# Mutating an antibody Fv against a DUF7793 protein

The target was a DUF7793 domain-containing protein from *Cytophaga hutchinsonii*. All structures and binding changes described here came from computation, and none was observed experimentally.

Target sequence: MSKKYESECIKFYIEEGILYGIYLAPVLTLEVAQEVVKQRLLFAAGVTYPVLADIRNIKSVTSQARAFFAKPESNTFISAGALIVNNIFLETIGNIFIYLNKPSIPSRLFRNEQDAVKWLKTFL

Starting Fv, numbered sequentially along each chain: VH: QVQLQQSGPELVRPGASVKISCKASGYTFDFYPMNWVKQRPGQGLEWIGWIVPEFGVPKYNEKFKGKATLTVDKSSSTAFMQLSSLTSEDSAVYFCATSTTSYEDYWGQGTTVTVSS VL: DIVMTQAAFSNPVTLGTSASISCRSSKSLLFGNESNQLYWYLQRPGQSPQLLIYRASNRFSGVPDRFSGSGSGTDFALRISRVEAEDVGVYYCGQSVQPPITFGTGTKLELK

The two are predicted to dock like this:
């Protein structure tokens, strides 16, 4: 019933109208970011979703990957993006992404999934 | 094998500046935070700040803003900390350490800075 | 700033017996109400600190299983079973739930 995708880099699924992207790669490089966006577009199949990006397993993100994720073309079919972090280093990276790279969609950082889902549901 | 090799001890006069280094090997320097920590004789540990080499933008403990300046040289996998306007309160051992946001945490051997008149 | 409180000394211990070191924080160390951002370090005489326990209860790679961490929120403990001579030193707890990263003042473990 539930549609799923999984690779070494990312896992996608849809729950209650929210597209979940669970990041598995320890470092998000430009090459990984490009693959993730490609696979999300294939997975979403032209449907717009609010997206939960779970980066809690990530150790680092390159500046090139952040810039790539912020581009309008990388956010096609995303209505809003929530970033889930579990430490102050990832929180710092998320703040740099939101306030310096300025992604093309509404974007917010959350310390837990429950608050992120509550916010994303306002875009359904 | 992760290794952090710090520069040698420094004896400096009040009002001067000093720059100490931390050379990293055994991991990808660019992607992980480098922390700096101060320990005065017989005292505990104080976090000064961190810098991620890929970003080049440091984050400081407010107590050390204006005192410490963190930089990196990615080509040599070396982090630097400059301490300015030195006083006797800056006499301490200074450690570099990788970020504790991963499951690995490695510390340099420490650099002793002595400020004396 | 989050204040981390430790007693300056543990009771001196006999080799092979157990020791327990306490750490209390002025605020909850639960990040997002999910994980405790509490770390334990040992600094042996003349050495740099080394990580023992991350996120309150997880042993760092290469740390013997006689070290264990417990606690949640604001109250944490490090237990050392079967204390060995190499365990002598100062134990620090540290938090990374909010900047600045802060440490306890250290608890010295001594042998009888």

The starting design sat over a largely hydrophobic helical stretch of the target and the neighbouring loops. VH W50 lay against target I88, F89 and T92, with VH P33 and V52 also meeting F89. VH F55 reached target R66 and I96, while VH F31, Y32 and E54 lined the target's K59–T62 loop.

VL F31 covered target V85 through I88 and R111, and CDR-L3 gathered around I88. VL E34 formed a salt bridge with target R56, and the backbone of VL V97 hydrogen-bonded to target R111.

## Round 1: VL Q98E

VL Q98, in CDR-L3, only grazed target I88. Replacing it with glutamate was predicted to be neutral, and the starting design remained the current lead. The glutamate made the same marginal contact, so its charge apparently found no partner and did little harm.

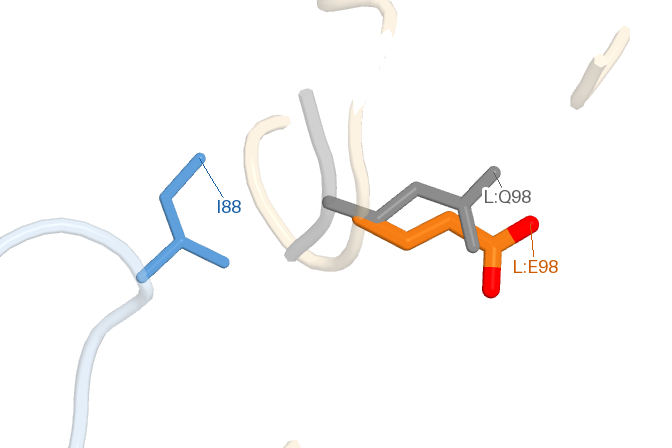
VL Q98E beside target I88, with the old side chain gray, the new one orange and the target's residues blue. Here and below, any dashes link polar atoms that lie close in one sampled model; the discussion ignores those that don't recur across predictions.

## Round 2: VH W50Y

VH W50, in CDR-H2, rested against target I88, F89 and T92. With tyrosine there, predicted affinity was lower, and the mutation was dropped. The tyrosine could not be placed reliably. A smaller, more polar ring may cover this helical surface less well than the broad indole.

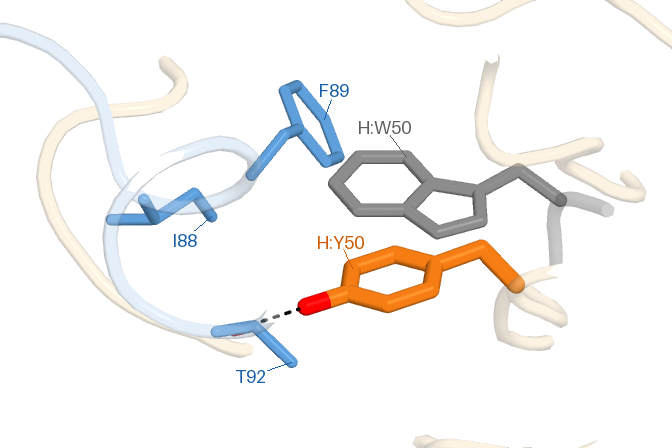
VH W50Y with target I88, F89 and T92.

## Round 3: VH P33L/T101V

VH P33, in CDR-H1, contacted target F89, and VH T101, in CDR-H3, brushed target N87. The modelled interface improved with the pair, which became the current lead.

VH L33 extended beyond target F89 to T92 and I93. VH V101 met target K59, F89 and L90, and its backbone hydrogen-bonded to N87. Nearby, VH E54 gained a salt bridge with target R66, although VH F55 left that arginine and VL V97 lost its hydrogen bond. Both mutations added nonpolar surface around target F89, a plausible source of the gain, but their shares could not be separated.

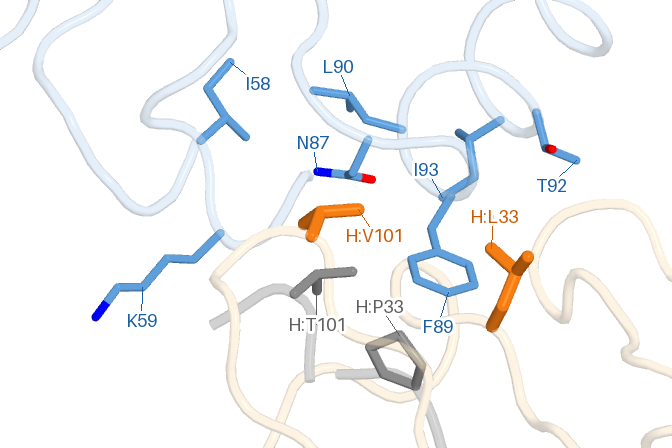
VH P33L/T101V with target I58, K59, N87, F89, L90, T92 and I93.

## Round 4: VH L33A

This round shortened the leucine spanning target F89, T92 and I93. The alanine variant was predicted to bind more weakly, so leucine stayed. VH A33 reached only F89, while VH V52 lost target I96 and VH V101 lost its hydrogen bond. A methyl group was probably too short to fill the space against the helix.

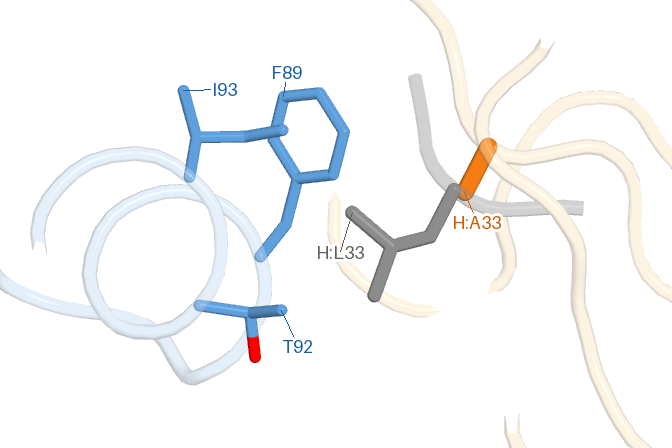
VH L33A with target F89, T92 and I93.

## Round 5: VH L33Y

The same leucine, lying against target F89, T92 and I93, was next exchanged for tyrosine. The modelled interface deteriorated, and the current lead stood.

VH Y33 kept those contacts and even hydrogen-bonded to the backbone of target F89, but VH V52 and V57 both came off target I96. The ring may have displaced CDR-H2. Together with the alanine result, this suggested a site suited to a medium-sized aliphatic residue.

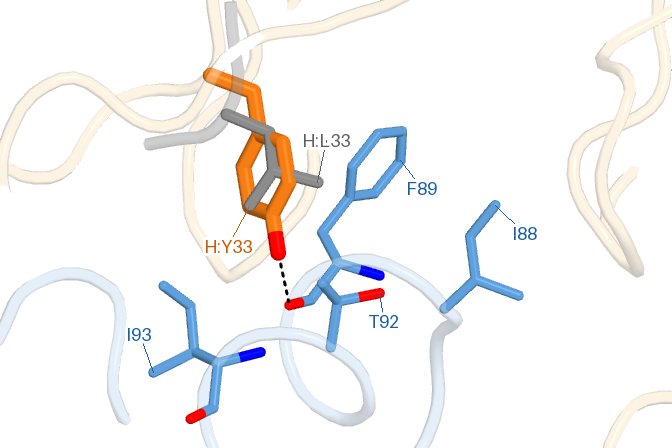
VH L33Y with target I88, F89, T92 and I93.

## Round 6: VH S99F

VH S99, in CDR-H3, touched target F89. Phenylalanine at this position was predicted to be beneficial and was carried forward. It reached no new target residue, so the likely explanation was a better contact with the same one, with an aromatic ring burying F89 more fully than a small hydroxyl-bearing side chain could.

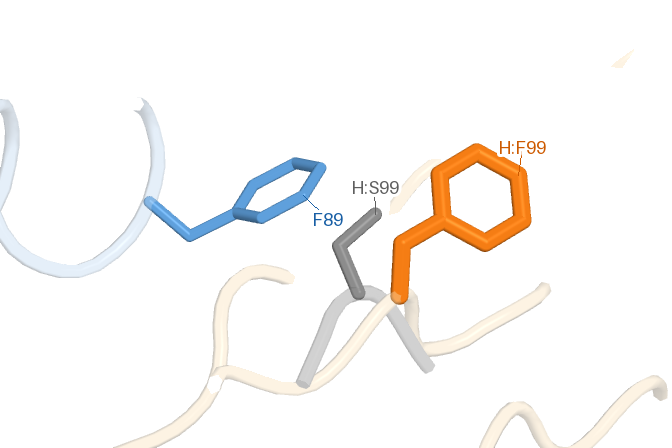
VH S99F beside target F89.

## Round 7: VL P99F

In CDR-L3, VL P99 made only glancing contact with target I88. Predicted affinity was lower with phenylalanine, and proline was retained.

The ring did settle against I88, but contacts shifted across the interface: VH F31 traded target V61 and I93 for T62, and VH Y32 lost its hydrogen bond to the backbone of target K59. Added bulk, or the loss of proline's constraint on the loop, may have tilted the Fv.

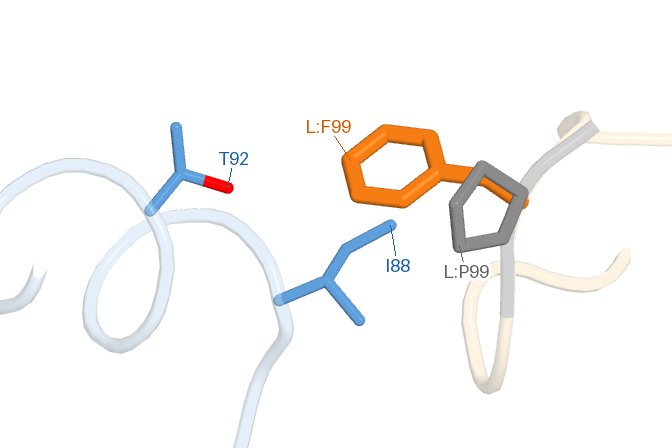
VL P99F with target I88 and T92.

## Round 8: VH F31S/P53V

VH F31, in CDR-H1, now lay against target S60, V61 and I93, whereas VH P53, in CDR-H2, had no consistent target contact. The double mutant was predicted to bind more tightly and became the current lead.

VH S31 merely skimmed target S60 through S63, R66 and I93, and VH V53 still made no lasting contact. VH Y32 switched its hydrogen bond from the target's K59 backbone to S60, and VH E54 gained target S63, while VH L33 lost target T92. Removing the ring may have let CDR-H1 settle against the target loop, though replacing the proline could also have contributed.

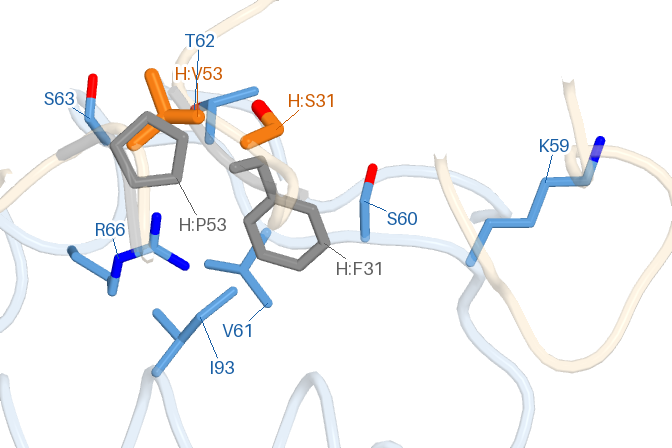
VH F31S/P53V with target K59, S60, V61, T62, S63, R66 and I93.

## Round 9: VH N35R with VL F31L

VH N35, in CDR-H1, grazed target F89, and VL F31, in CDR-L1, covered target V85 through I88 and R111. With both mutated, predicted affinity was far lower, and neither change was kept.

The modelling gave no dependable position for either new residue. Arginine may have brought too much bulk and charge near F89, and leucine lacked the flat face of the ring it replaced. Either could have been responsible.

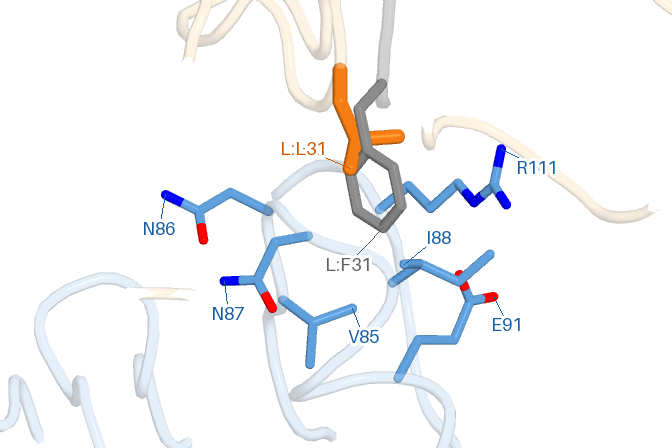
VL F31L with target V85, N86, N87, I88, E91 and R111.

## Round 10: VL F31H

Histidine was tried alone in place of the ring covering target V85 through I88 and R111. It was predicted to be deleterious and was discarded.

VL H31 held target N86, N87 and R111 and added a hydrogen bond to E91, but lost V85 and I88. The new polar interaction apparently did not make up for the hydrophobic contacts.

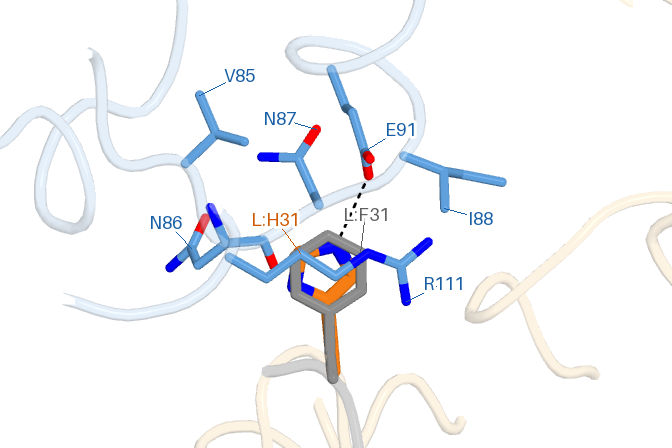
VL F31H with target V85, N86, N87, I88, E91 and R111.

## Round 11: VL V97F

VL V97, in CDR-L3, sat just within reach of target I88 and R111. Phenylalanine left predicted affinity essentially unchanged and was not adopted. The larger side chain engaged those residues no more closely, and VL E34 lost contact with target N112. This position seemed too peripheral for extra bulk to help.

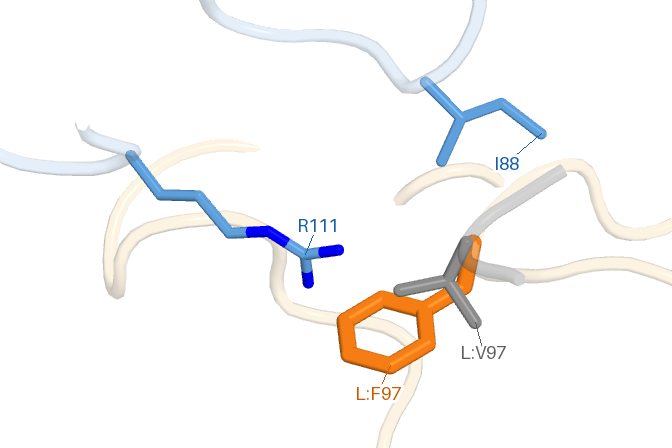
VL V97F with target I88 and R111.

## Round 12: VH S31F/F99Y

This pair restored phenylalanine where VH S31 skimmed the target's S60–S63 stretch, and added a hydroxyl to VH F99, which lay against target F89. The modelled interface deteriorated, so the current lead was kept.

VH F31 contacted target K59, S60 and V61, and VH Y99 stayed on F89. However, VH Y32 lost its hydrogen bond to S60, and VH Y103 and E104 came off K59. This fitted the idea that bulk at VH 31 disturbs the loop contacts, although a cost from the tyrosine could not be excluded.

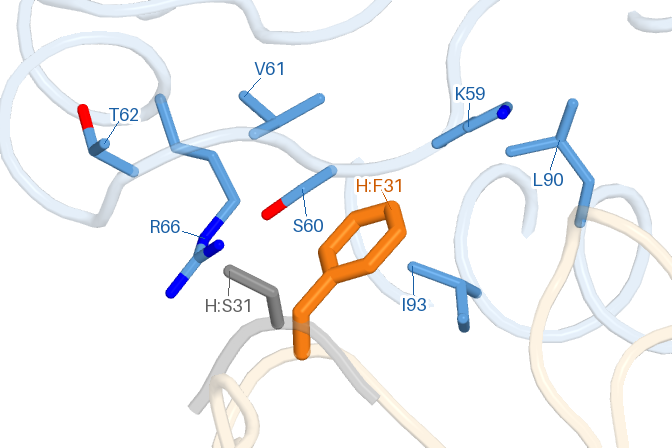
VH S31F with target K59, S60, V61, T62, R66, L90 and I93.

## Round 13: VL F31L/P99A

VL F31 spanned target V85 through I88 and R111, and VL P99 by now rested against I88. The double mutant was predicted to bind far more weakly and was set aside.

The placement of both new residues was uncertain. Trimming two side chains around I88 plausibly undermined the VL side of the interface. VL F31L had now featured in two large predicted losses, which made it suspect, but it was never tested alone.

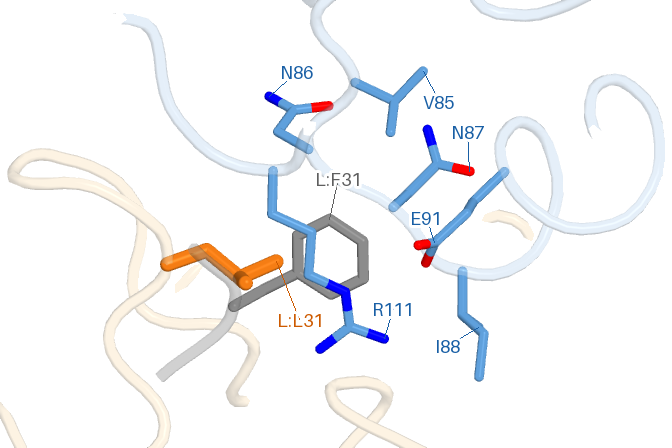
VL F31L with target V85, N86, N87, I88, E91 and R111.

## Round 14: VH S31K

Lysine replaced the serine that lightly touched target S60 through S63, R66 and I93. Predicted affinity was lower, and serine stayed.

VH K31 contacted target S60, but VH Y32 lost both its hydrogen bond and its packing there, and VH E104 left target K59. Like phenylalanine, the longer side chain seemed to compete with its neighbour. A positive charge near target K59 and R66 may have added to the cost.

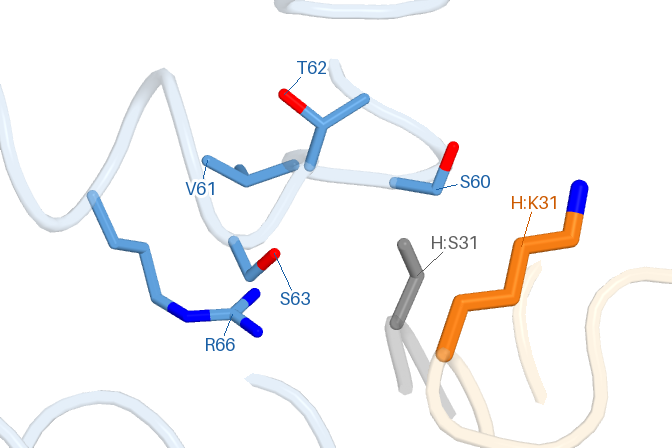
VH S31K with target S60, V61, T62, S63 and R66.

## Round 15: VH V52Y/Y103Q

VH V52, in CDR-H2, contacted target I96, and VH Y103, in CDR-H3, lay along target K59. Together the mutations were predicted to be strongly deleterious, and both were dropped.

VH Y52 hydrogen-bonded to target R66 and touched I93 and I96, but VH F55 lost target F97, VH V57 lost I96, and VH Y32 lost its hydrogen bond to S60. VH Q103 hardly reached K59. Crowding at the helix and reduced cover of the lysine were both plausible causes.

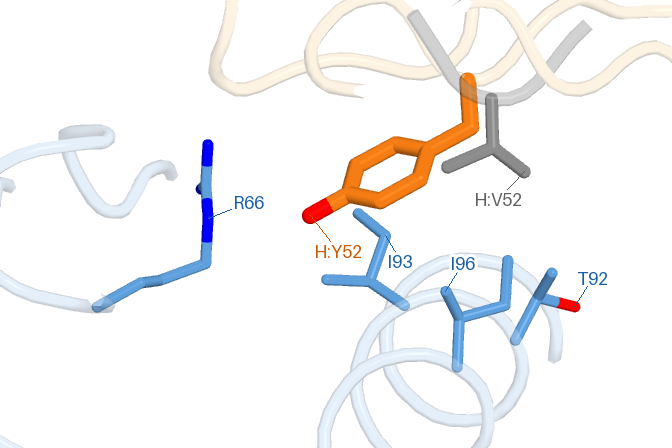
VH V52Y with target R66, T92, I93 and I96.

## Round 16: VH T100V with VL F31W

VH T100, in CDR-H3, brushed target F89, while VL F31 covered target V85 through I88 and R111. The combination was predicted to be neutral, leaving the current lead in place.

VH V100 made no persistent target contact. VL W31 preserved the phenylalanine's contacts, added target E91 and hydrogen-bonded to the V85 backbone. Elsewhere, VL V97 regained its hydrogen bond to target R111, but VH E104, VL E34 and VL S96 lost target K59, N112 and F89, respectively. A larger aromatic seemed tolerable, with gains and losses perhaps cancelling.

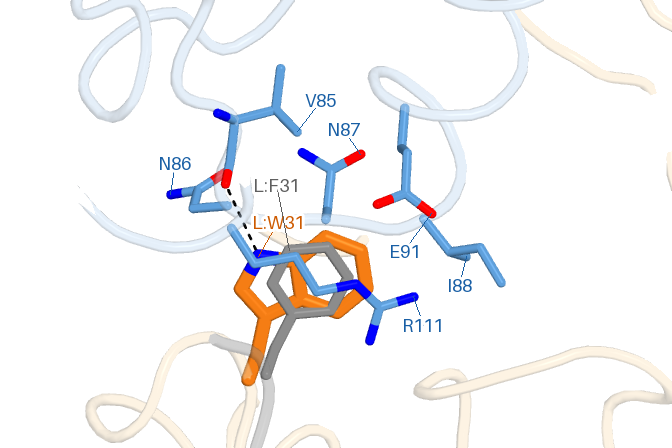
VL F31W with target V85, N86, N87, I88, E91 and R111.

## Round 17: VH S31K/V101D

Lysine again replaced VH S31 beside the target's S60–S63 stretch, this time with aspartate replacing VH V101, which contacted target N87. Predicted affinity was about the same, and the pair was not carried forward.

VH K31 again touched target S60 while VH Y32 lost it, and VH D101 stayed against N87. Since lysine alone had been unfavorable, aspartate apparently compensated. Its charge might suit the vicinity of target K59, but no new salt bridge appeared, and the contacts did not explain the recovery.

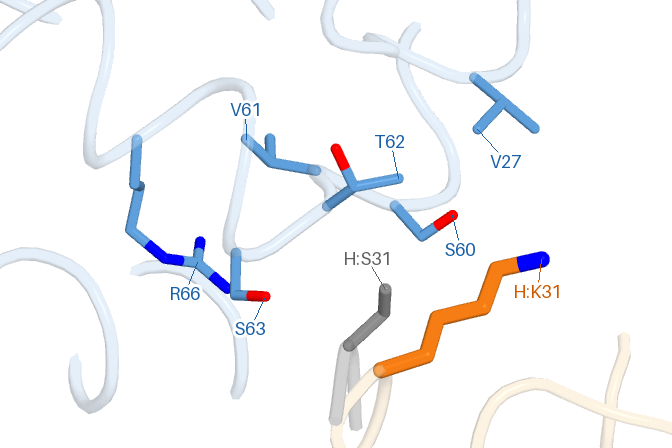
VH S31K with target V27, S60, V61, T62, S63 and R66.

## The final design

The best design was the one from round 8, carrying VH F31S/P33L/P53V/S99F/T101V with VL unchanged. It was predicted to bind far more tightly than the starting Fv, and its modelled interface was of moderate confidence.

Final sequences: VH: QVQLQQSGPELVRPGASVKISCKASGYTFDSYLMNWVKQRPGQGLEWIGWIVVEFGVPKYNEKFKGKATLTVDKSSSTAFMQLSSLTSEDSAVYFCATFTVSYEDYWGQGTTVTVSS VL: DIVMTQAAFSNPVTLGTSASISCRSSKSLLFGNESNQLYWYLQRPGQSPQLLIYRASNRFSGVPDRFSGSGSGTDFALRISRVEAEDVGVYYCGQSVQPPITFGTGTKLELK

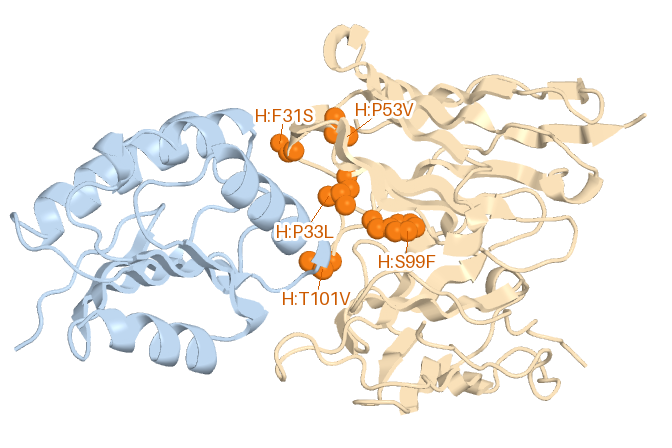
The final complex, with the target pale blue, the Fv pale orange and the side chains that differ from the start as orange spheres.

## What this target wants from a binder

The predictions favored well-fitted hydrophobic cover of the target's helical surface. Around target I88, F89 and I93, that meant tryptophan at VH 50, a medium aliphatic such as leucine at VH 33, and phenylalanine at VH 99. VH V52, F55 and V57 continued the cover over target I96, with F55 also reaching F97 and L100. Over target V85 through I88 and R111, the predictions favored a large hydrophobic aromatic at VL 31, phenylalanine or possibly tryptophan, with proline retained at VL 99.

At the polar rim, they generally favored a small residue at VH 31, leaving VH Y32 room to hydrogen-bond to target S60. The best design also laid VH Y103 and E104 along target K59 and paired VH E54 with target R66 and VL E34 with target R56, though neither salt bridge was tested directly. VL 97 and 98 tolerated the changes tried, and VH 101 did not appear to require a hydrophobic residue.

The predictions argued against shrinking the central hydrophobic side chains or forcing rings into VH 33 and VL 99, and, less directly, against arginine at VH 35 or tyrosine at VH 52. A new hydrogen bond was repeatedly a poor trade when it came at the expense of existing hydrophobic packing.